Side-chain edits in a minibinder against a deazaflavin-dependent oxidoreductase

The target is a nitroreductase family deazaflavin-dependent oxidoreductase from Actinomycetota, modelled with this sequence: MPVKLSRRVARFNRVVNNPIQRQYAWLLPPWIVVCHRGRKSGRLYRTPVNAYKRGGTLAIVILYGEESQWVRNVLAGGGQVVRAGRTYDLIEPRVLDPRTTAPISPVARFVGRLSQKLLVAELGGPLPGFGRGPGAKSA

The starting design is a minibinder of 63 residues: MSKYEKYIKEAFDYAEKNIKKPKKAKIYLEIAQALIFIIGDPELEEKYKERKKRLLAKLEALQ

Here is the predicted structure of the unmutated complex.
């Protein structure tokens, strides 16, 4: 059984050791990159997440709830996302139950049942240009 | 069946129930794929690999 991994180890490996997600999340929906600033440091962070766009509304999966640092940073100071090579501002980011009346993707509504929470925002932009977004090292 | 696997199974069941409504079935297939990815369990990914392949082939044949 040397190739079989435990569920905890497998999940850790996907989050920490998934180089494809880290390289391509800015480009390949439903992956996106959240750009957010530390509440005390002001440092810019980039966090790959899973999200679903419907019209001008974005719903981001929160697997580990509001305790996540990126969620707390976005709620405190806002942020931007990079989706399919375009950068958007997050307008009025808030944590909602997937049963919300907000016009979110039906995919997000279903997968949000895993944690019963989504980060929902309206998208401002896109900003001009194609690329990895703020804080990325040059490609 | 784990707490999270039931959602994967449910999404595949709905996709198959709606096979003659391809737009609806494709949404549930997308949901199933998203759940497998988000949960990140390689045993679940492998378990549903063939079911995903067969369902995708059925949807393509109906176009």

The site is largely hydrophobic. On the target, Pro106, Val107, Phe110, Val111, Arg113 and Leu114 lie along a helical stretch, Trp31, Asn50, Tyr52 and Val61 on strands, and Leu63 and Gln116 in loops. The binder has three helices and faces this surface mainly with the first two.

All structures and binding effects described here are predicted by computation, not measured in a laboratory. Each round compares a variant with the parent sequence, meaning the best design up to that point.

Round 1 changes Ile38 to Ala in the binder's second helix, and the calculation strongly disfavors it. Ile38 nestles among target residues Asn50, Val61, Leu63, Val111 and Leu114, whereas the variant cannot be placed reliably on the target. A lone methyl group probably leaves this mostly nonpolar hollow unfilled.

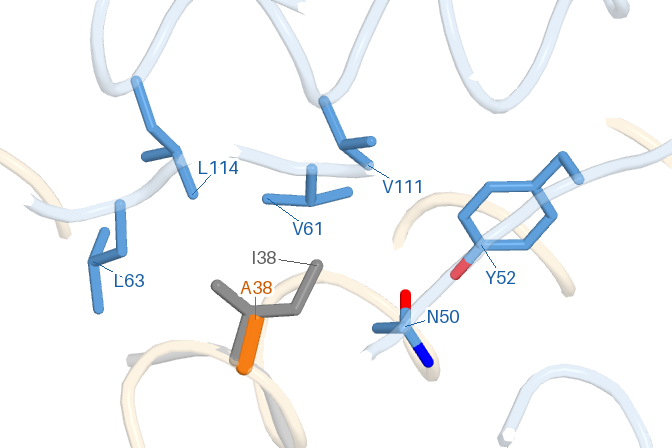
Ile38 to Ala, overlaid on the parent's pose near target Asn50, Val61, Leu63, Val111 and Leu114, with the old side chain gray, the new one orange and target residues blue. Only one of the repeated predictions is pictured each time, with dashes for its possible hydrogen bonds; only those that persist from model to model count as bonds in the text.

Round 2 combines Tyr28 to Phe, Phe37 to Ile and Ile39 to Glu, and comes out far behind in the prediction. The original residues, all on the second helix, touch target Phe110, Trp31 and Leu114 respectively; the variant has no dependable binding geometry. Losing an aromatic partner for Trp31 or putting a charge beside Leu114 could be costly, but the edits cannot be separated.

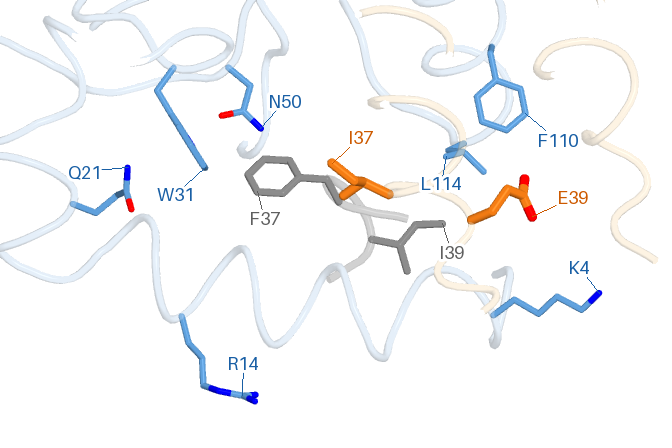
Phe37 to Ile and Ile39 to Glu, with target residues including Trp31, Phe110 and Leu114.

Round 3 changes Ile39 to Gln, which is predicted to be tolerated, with about the same result as the parent sequence. Isoleucine rests on target Leu114, while glutamine finds no lasting partner and the binder sits differently. That contact therefore seems dispensable, at least when the binder can rearrange. The edit is not kept.

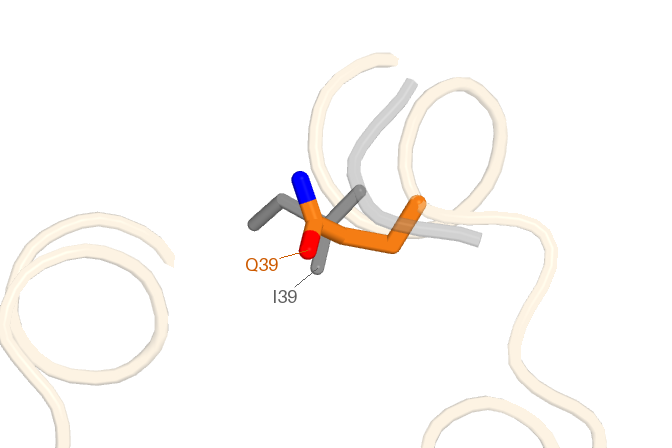
Ile39 to Gln, with the parent binder overlaid on the variant's pose.

Round 4 makes the edits Glu10 to Tyr, Glu30 to Val and Glu45 to Tyr, one in each helix. The variant is less likely to bind, by the model. In the parent sequence, Glu10 lies against target Phe110 and forms a salt bridge with Arg113, Glu30 touches target Val107, and Glu45 pairs with target Arg14. The variant's placement is uncertain, plausibly because neutral side chains cannot sustain the salt bridges, though no single edit can be blamed.

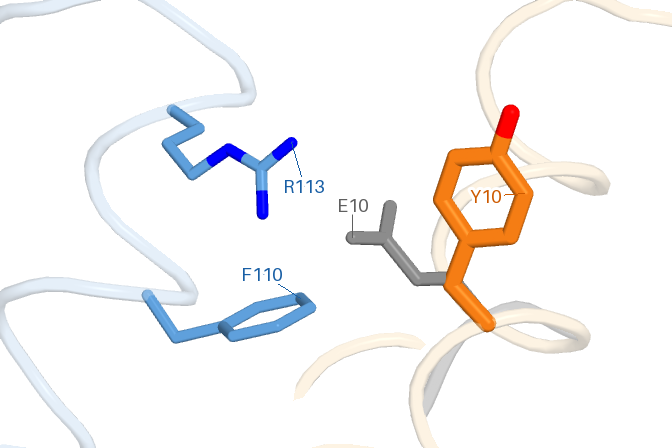
Glu10 to Tyr, overlaid on the parent's pose beside target Phe110 and Arg113.

Round 5 joins Glu30 to Tyr, Phe37 to Leu and Ile38 to Ala, a set disfavored by the calculation. These positions normally meet target Val107, Trp31 and the hollow around Val61, but no convincing complex emerges after the edits. Alanine at 38 is already harmful alone and may account for the loss. The contacts do not explain why the penalty is milder than in round 1.

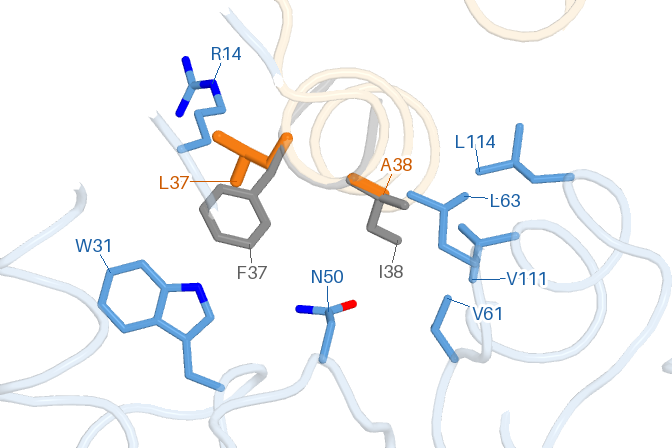
Ile38 to Ala and Phe37 to Leu, overlaid on the parent's pose near target Trp31, Asn50, Val61 and Leu63.

Round 6 changes Tyr28 to Leu and is predicted to be damaging. The tyrosine leans on target Phe110, and with leucine the model cannot settle on an arrangement. In this parent sequence, the longer aromatic side chain may provide reach or support that leucine lacks.

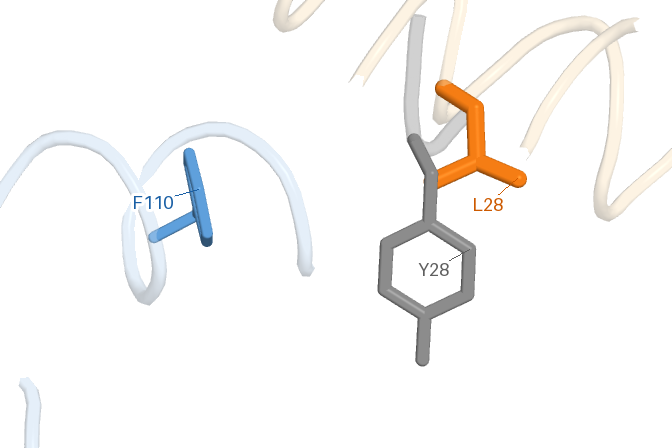
Tyr28 to Leu, beside target Phe110.

Round 7 brings together Tyr28 to Asp, Phe37 to Met and Ile39 to Val, and comes out behind in the prediction. Their contacts with target Phe110, Trp31 and Leu114 give way to an ill-defined interface. The set removes aromatic rings, shortens an aliphatic side chain and places a charge near a nonpolar surface, any of which might contribute.

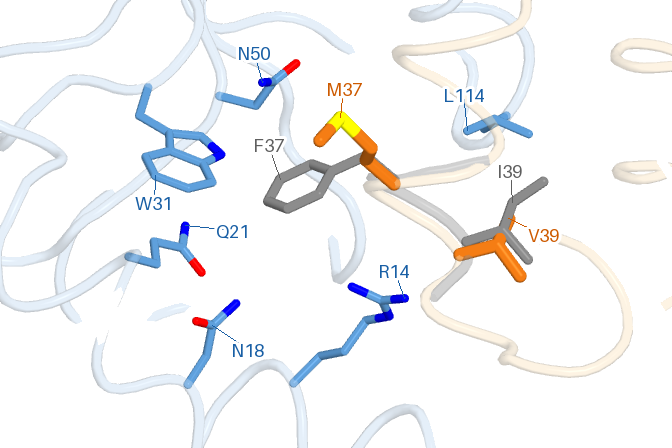
Phe37 to Met and Ile39 to Val, overlaid on the parent's pose near target Trp31, Asn50 and Leu114.

In round 8 the edit is Leu35 to Ile, and the calculation disfavors it. From the second helix, Leu35 reaches target Phe110, Val111 and Leu114; the isoleucine variant has no trustworthy fit. The two side chains are equal in size, but isoleucine branches nearer the backbone, which suggests that shape matters here as well as hydrophobicity.

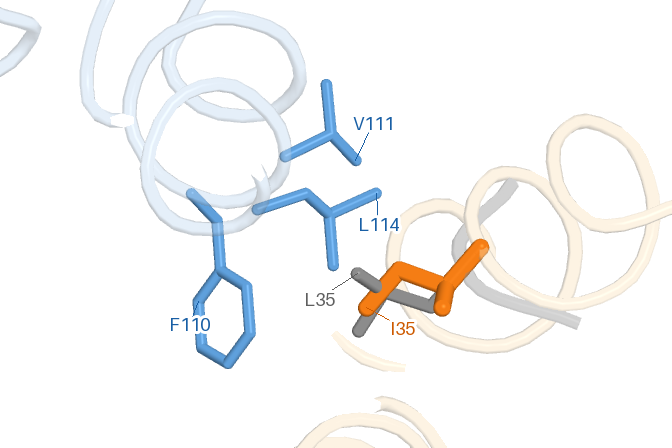
Leu35 to Ile, with target Phe110, Val111 and Leu114.

Round 9 changes Glu43 to Gln in the third helix and comes out about level in the prediction. Neither side chain keeps hold of the target, so the charge probably matters little to the interface. The starting design remains the parent sequence.

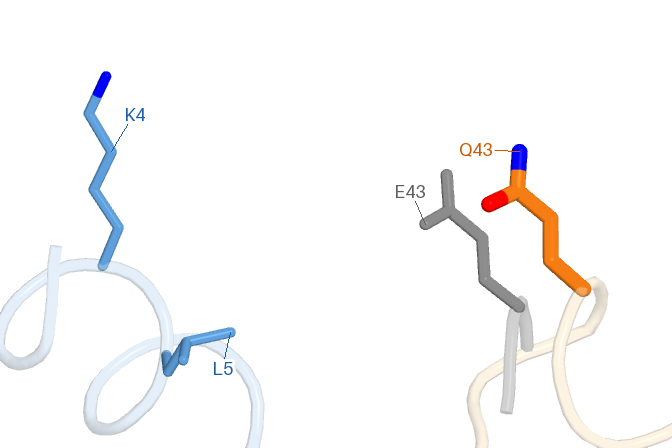
Glu43 to Gln, with target Lys4 and Leu5.

Round 10 changes Tyr14 to Leu in the first helix, and the calculation strongly favors it. Tyrosine presses against target Phe110, whereas leucine only grazes it. Elsewhere, binder Ile27 gains a contact with target Pro106, and binder Tyr28 loses its contact with Phe110. One reading is that the bulky ring crowds Phe110, and a smaller side chain lets the helices seat better. This variant becomes the parent sequence.

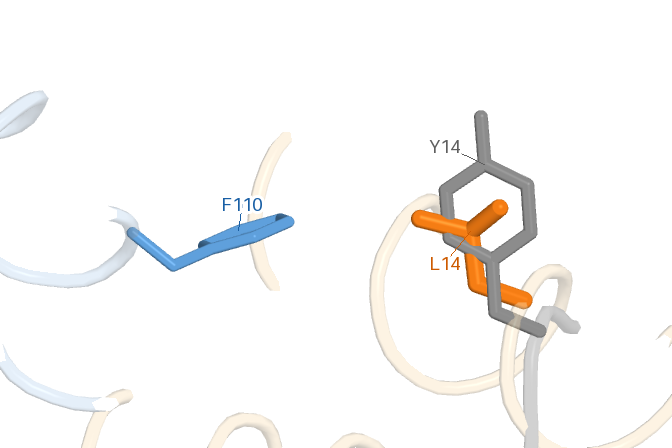
Tyr14 to Leu, beside target Phe110.

Round 11 changes Ile31 to Tyr, making the design much less likely to bind, by the model. Ile31, on the second helix, fits against target Val107 and Phe110. With tyrosine the binder's position becomes uncertain, probably because a long, rigid ring with a polar tip does not fit the same space.

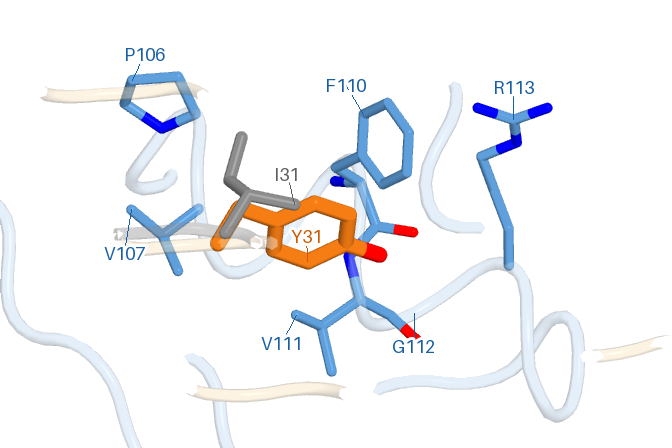
Ile31 to Tyr, overlaid on the parent's pose near target Pro106, Val107, Phe110 and Val111.

Round 12 takes Ala11 to Met and is predicted to be severely damaging. Alanine's methyl group touches target Phe110 directly, so the first helix must pass close to that ring. The methionine variant yields no reliable complex, as would be expected if its longer side chain held the surfaces apart.

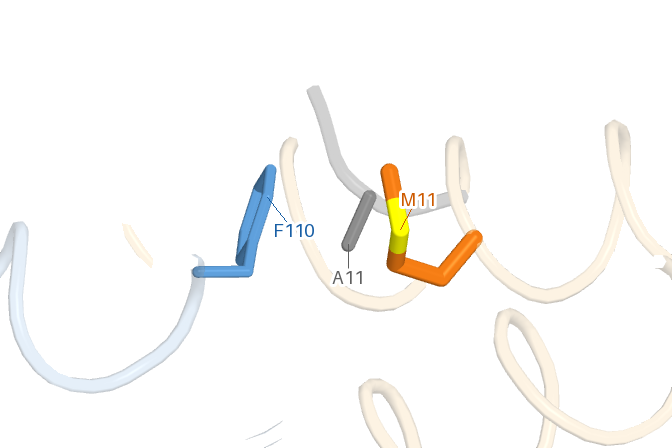
Ala11 to Met, beside target Phe110.

Round 13 changes Leu14 to Phe and comes out far behind in the prediction. The new ring lies against target Phe110, the binder shifts, and binder Tyr28 touches Phe110 again, echoing the starting design. Since tyrosine and phenylalanine both fare much worse than leucine, aromatic bulk is a likelier problem than tyrosine's hydroxyl. Additional contact need not improve a design.

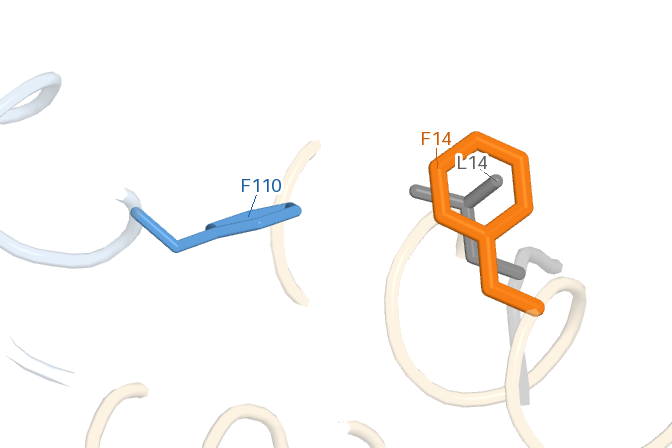
Leu14 to Phe, beside target Phe110.

In round 14, Ile39 to Pro is strongly disfavored by the calculation. The parent's contact with target Leu114 is replaced by no clear binding mode. Because glutamine is tolerated here in the starting design, losing that contact is unlikely to be the whole cause. Proline lacks a backbone amide hydrogen and may distort the end of the second helix, next to Ile38.

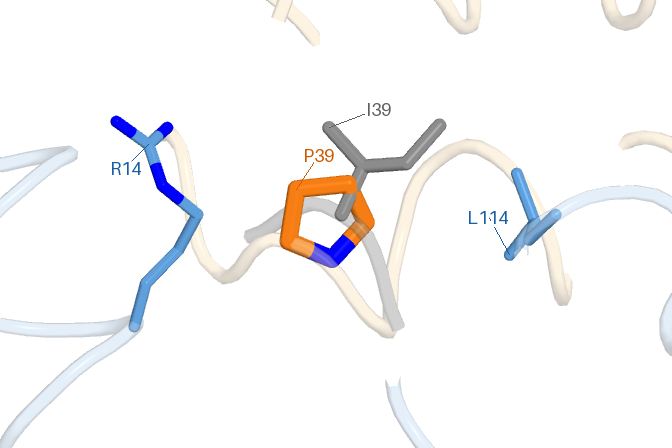
Ile39 to Pro, overlaid on the parent's pose near target Arg14 and Leu114.

Round 15 changes Glu10 to Gly, and by the model the variant is far less likely to bind. Glycine has no side chain to rest on target Phe110 or pair with Arg113, and the binder is no longer placed with any certainty. Glycine also tends to loosen helices, so both lost contacts and added flexibility may be involved.

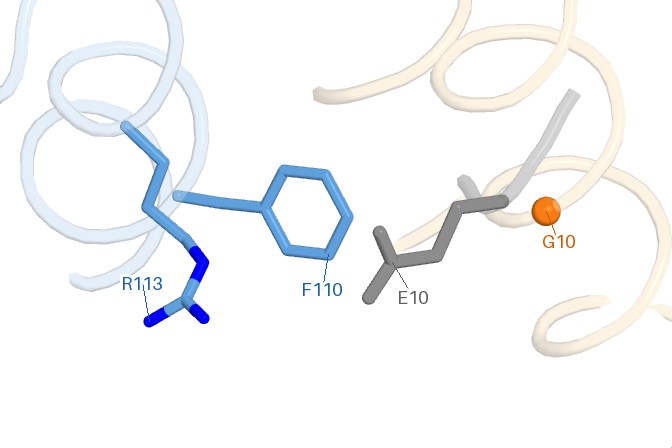
Glu10 to Gly, with target Phe110 and Arg113.

Round 16 changes Ile38 to Gln, which is predicted to be highly damaging. In the current parent sequence, Ile38 meets target Asn50 and Leu114; the variant gives no well-defined interface. Glutamine retains much of the bulk, but its amide is costly to bury. Together with the alanine result, this suggests a need for both size and nonpolar character.

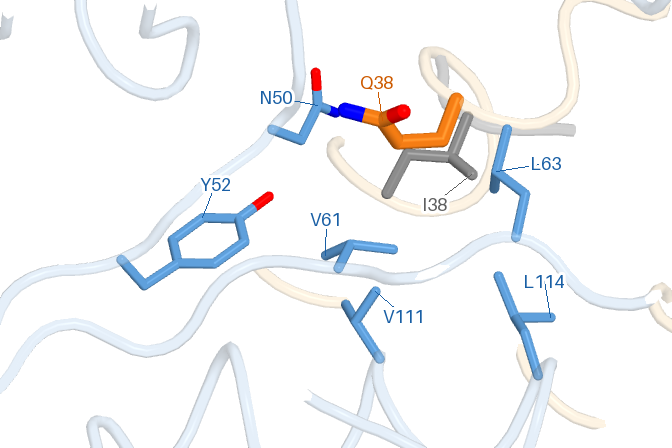
Ile38 to Gln, overlaid on the parent's pose near target Asn50, Val61, Leu63 and Leu114.

Round 17 combines Tyr4 to Lys, Asp41 to Ile and Glu45 to Ile, and comes out ahead in the prediction. Tyr4, early in the first helix, lies on target Leu114, which lysine only brushes. Position 41 in a loop and position 45 in the third helix make no persistent target contact in either this parent or the variant. The contacts do not explain the gain, and no edit can be credited alone. All three are carried into the new parent sequence.

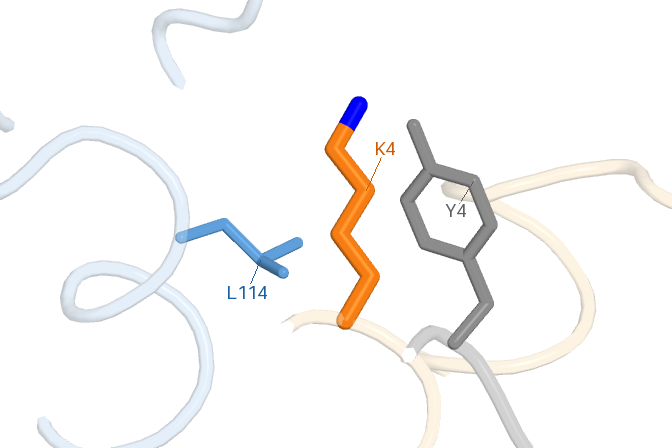
Tyr4 to Lys, beside target Leu114.

Round 18 makes the edits Tyr7 to Ile, Phe37 to Leu and Ala57 to Lys, which the calculation strongly disfavors. Position 7, on the first helix, still touches target Phe110, Arg113 and Leu114, while position 57, on the third, stays out of the interface. Leucine at 37 fails to keep the contact with target Trp31. The binder also shifts, bringing its Leu14 onto Phe110 and taking its Ile27 off target Pro106. Loss of aromatic packing is a plausible cause, though the edits are not tested separately.

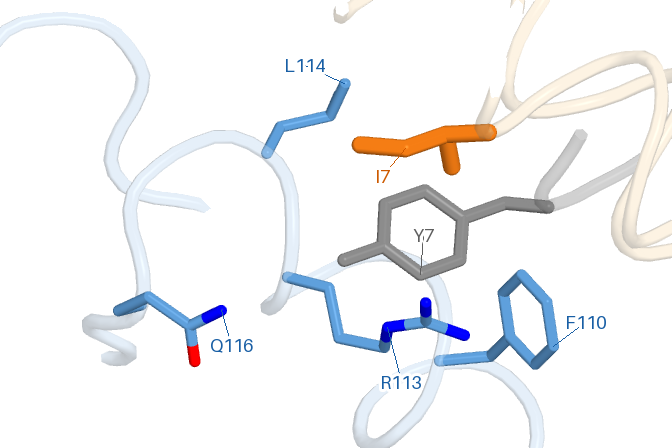
Tyr7 to Ile, with target Phe110, Arg113, Leu114 and Gln116.

The best design overall is the variant from round 17, which comes out far ahead of the start in the prediction and has a confidently modelled interface. It carries Tyr4 to Lys, Tyr14 to Leu, Asp41 to Ile and Glu45 to Ile.

Its sequence is: MSKKEKYIKEAFDLAEKNIKKPKKAKIYLEIAQALIFIIGIPELIEKYKERKKRLLAKLEALQ

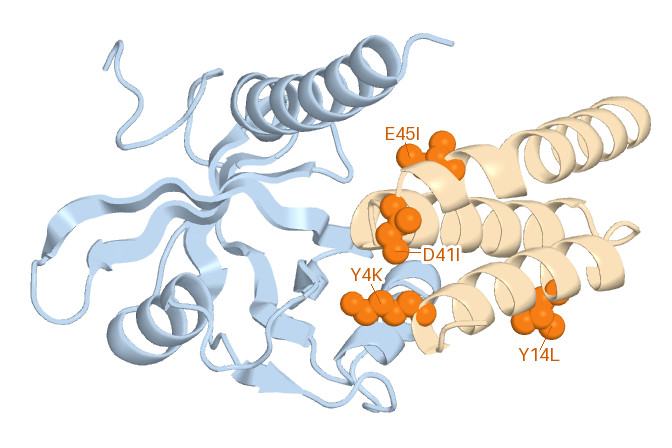
The whole final complex, with the target pale blue, the binder pale orange and the side chains that differ from the start shown as orange spheres.

Against this target, the predictions favor a close but uncrowded fit around Phe110 and its hydrophobic neighbors. On the binder's first helix, that means a small alanine at 11, leucine rather than an aromatic ring at 14, and a glutamate at 10 that can pair with target Arg113. On the second helix, they favor aliphatic side chains of particular shapes: Ile31 against target Val107 and Phe110, Leu35 against target Phe110, Val111 and Leu114, and Ile38 near target Asn50 and Leu63.

Binder Tyr7, Ile27, Glu30, Phe37 and Ile39 complete the modelled interface, with weaker evidence for what each position needs. Tyr7, Glu30 and Phe37 are changed only in combinations, all disfavored, while Ile27 is untested and position 39 accepts glutamine with a different pose. The predictions argue against added bulk at 11, 14 or 31, a small or polar residue at 38, isoleucine at 35, and helix breakers at 10 or 39. They also disfavor leucine at 28, at least while position 14 is tyrosine.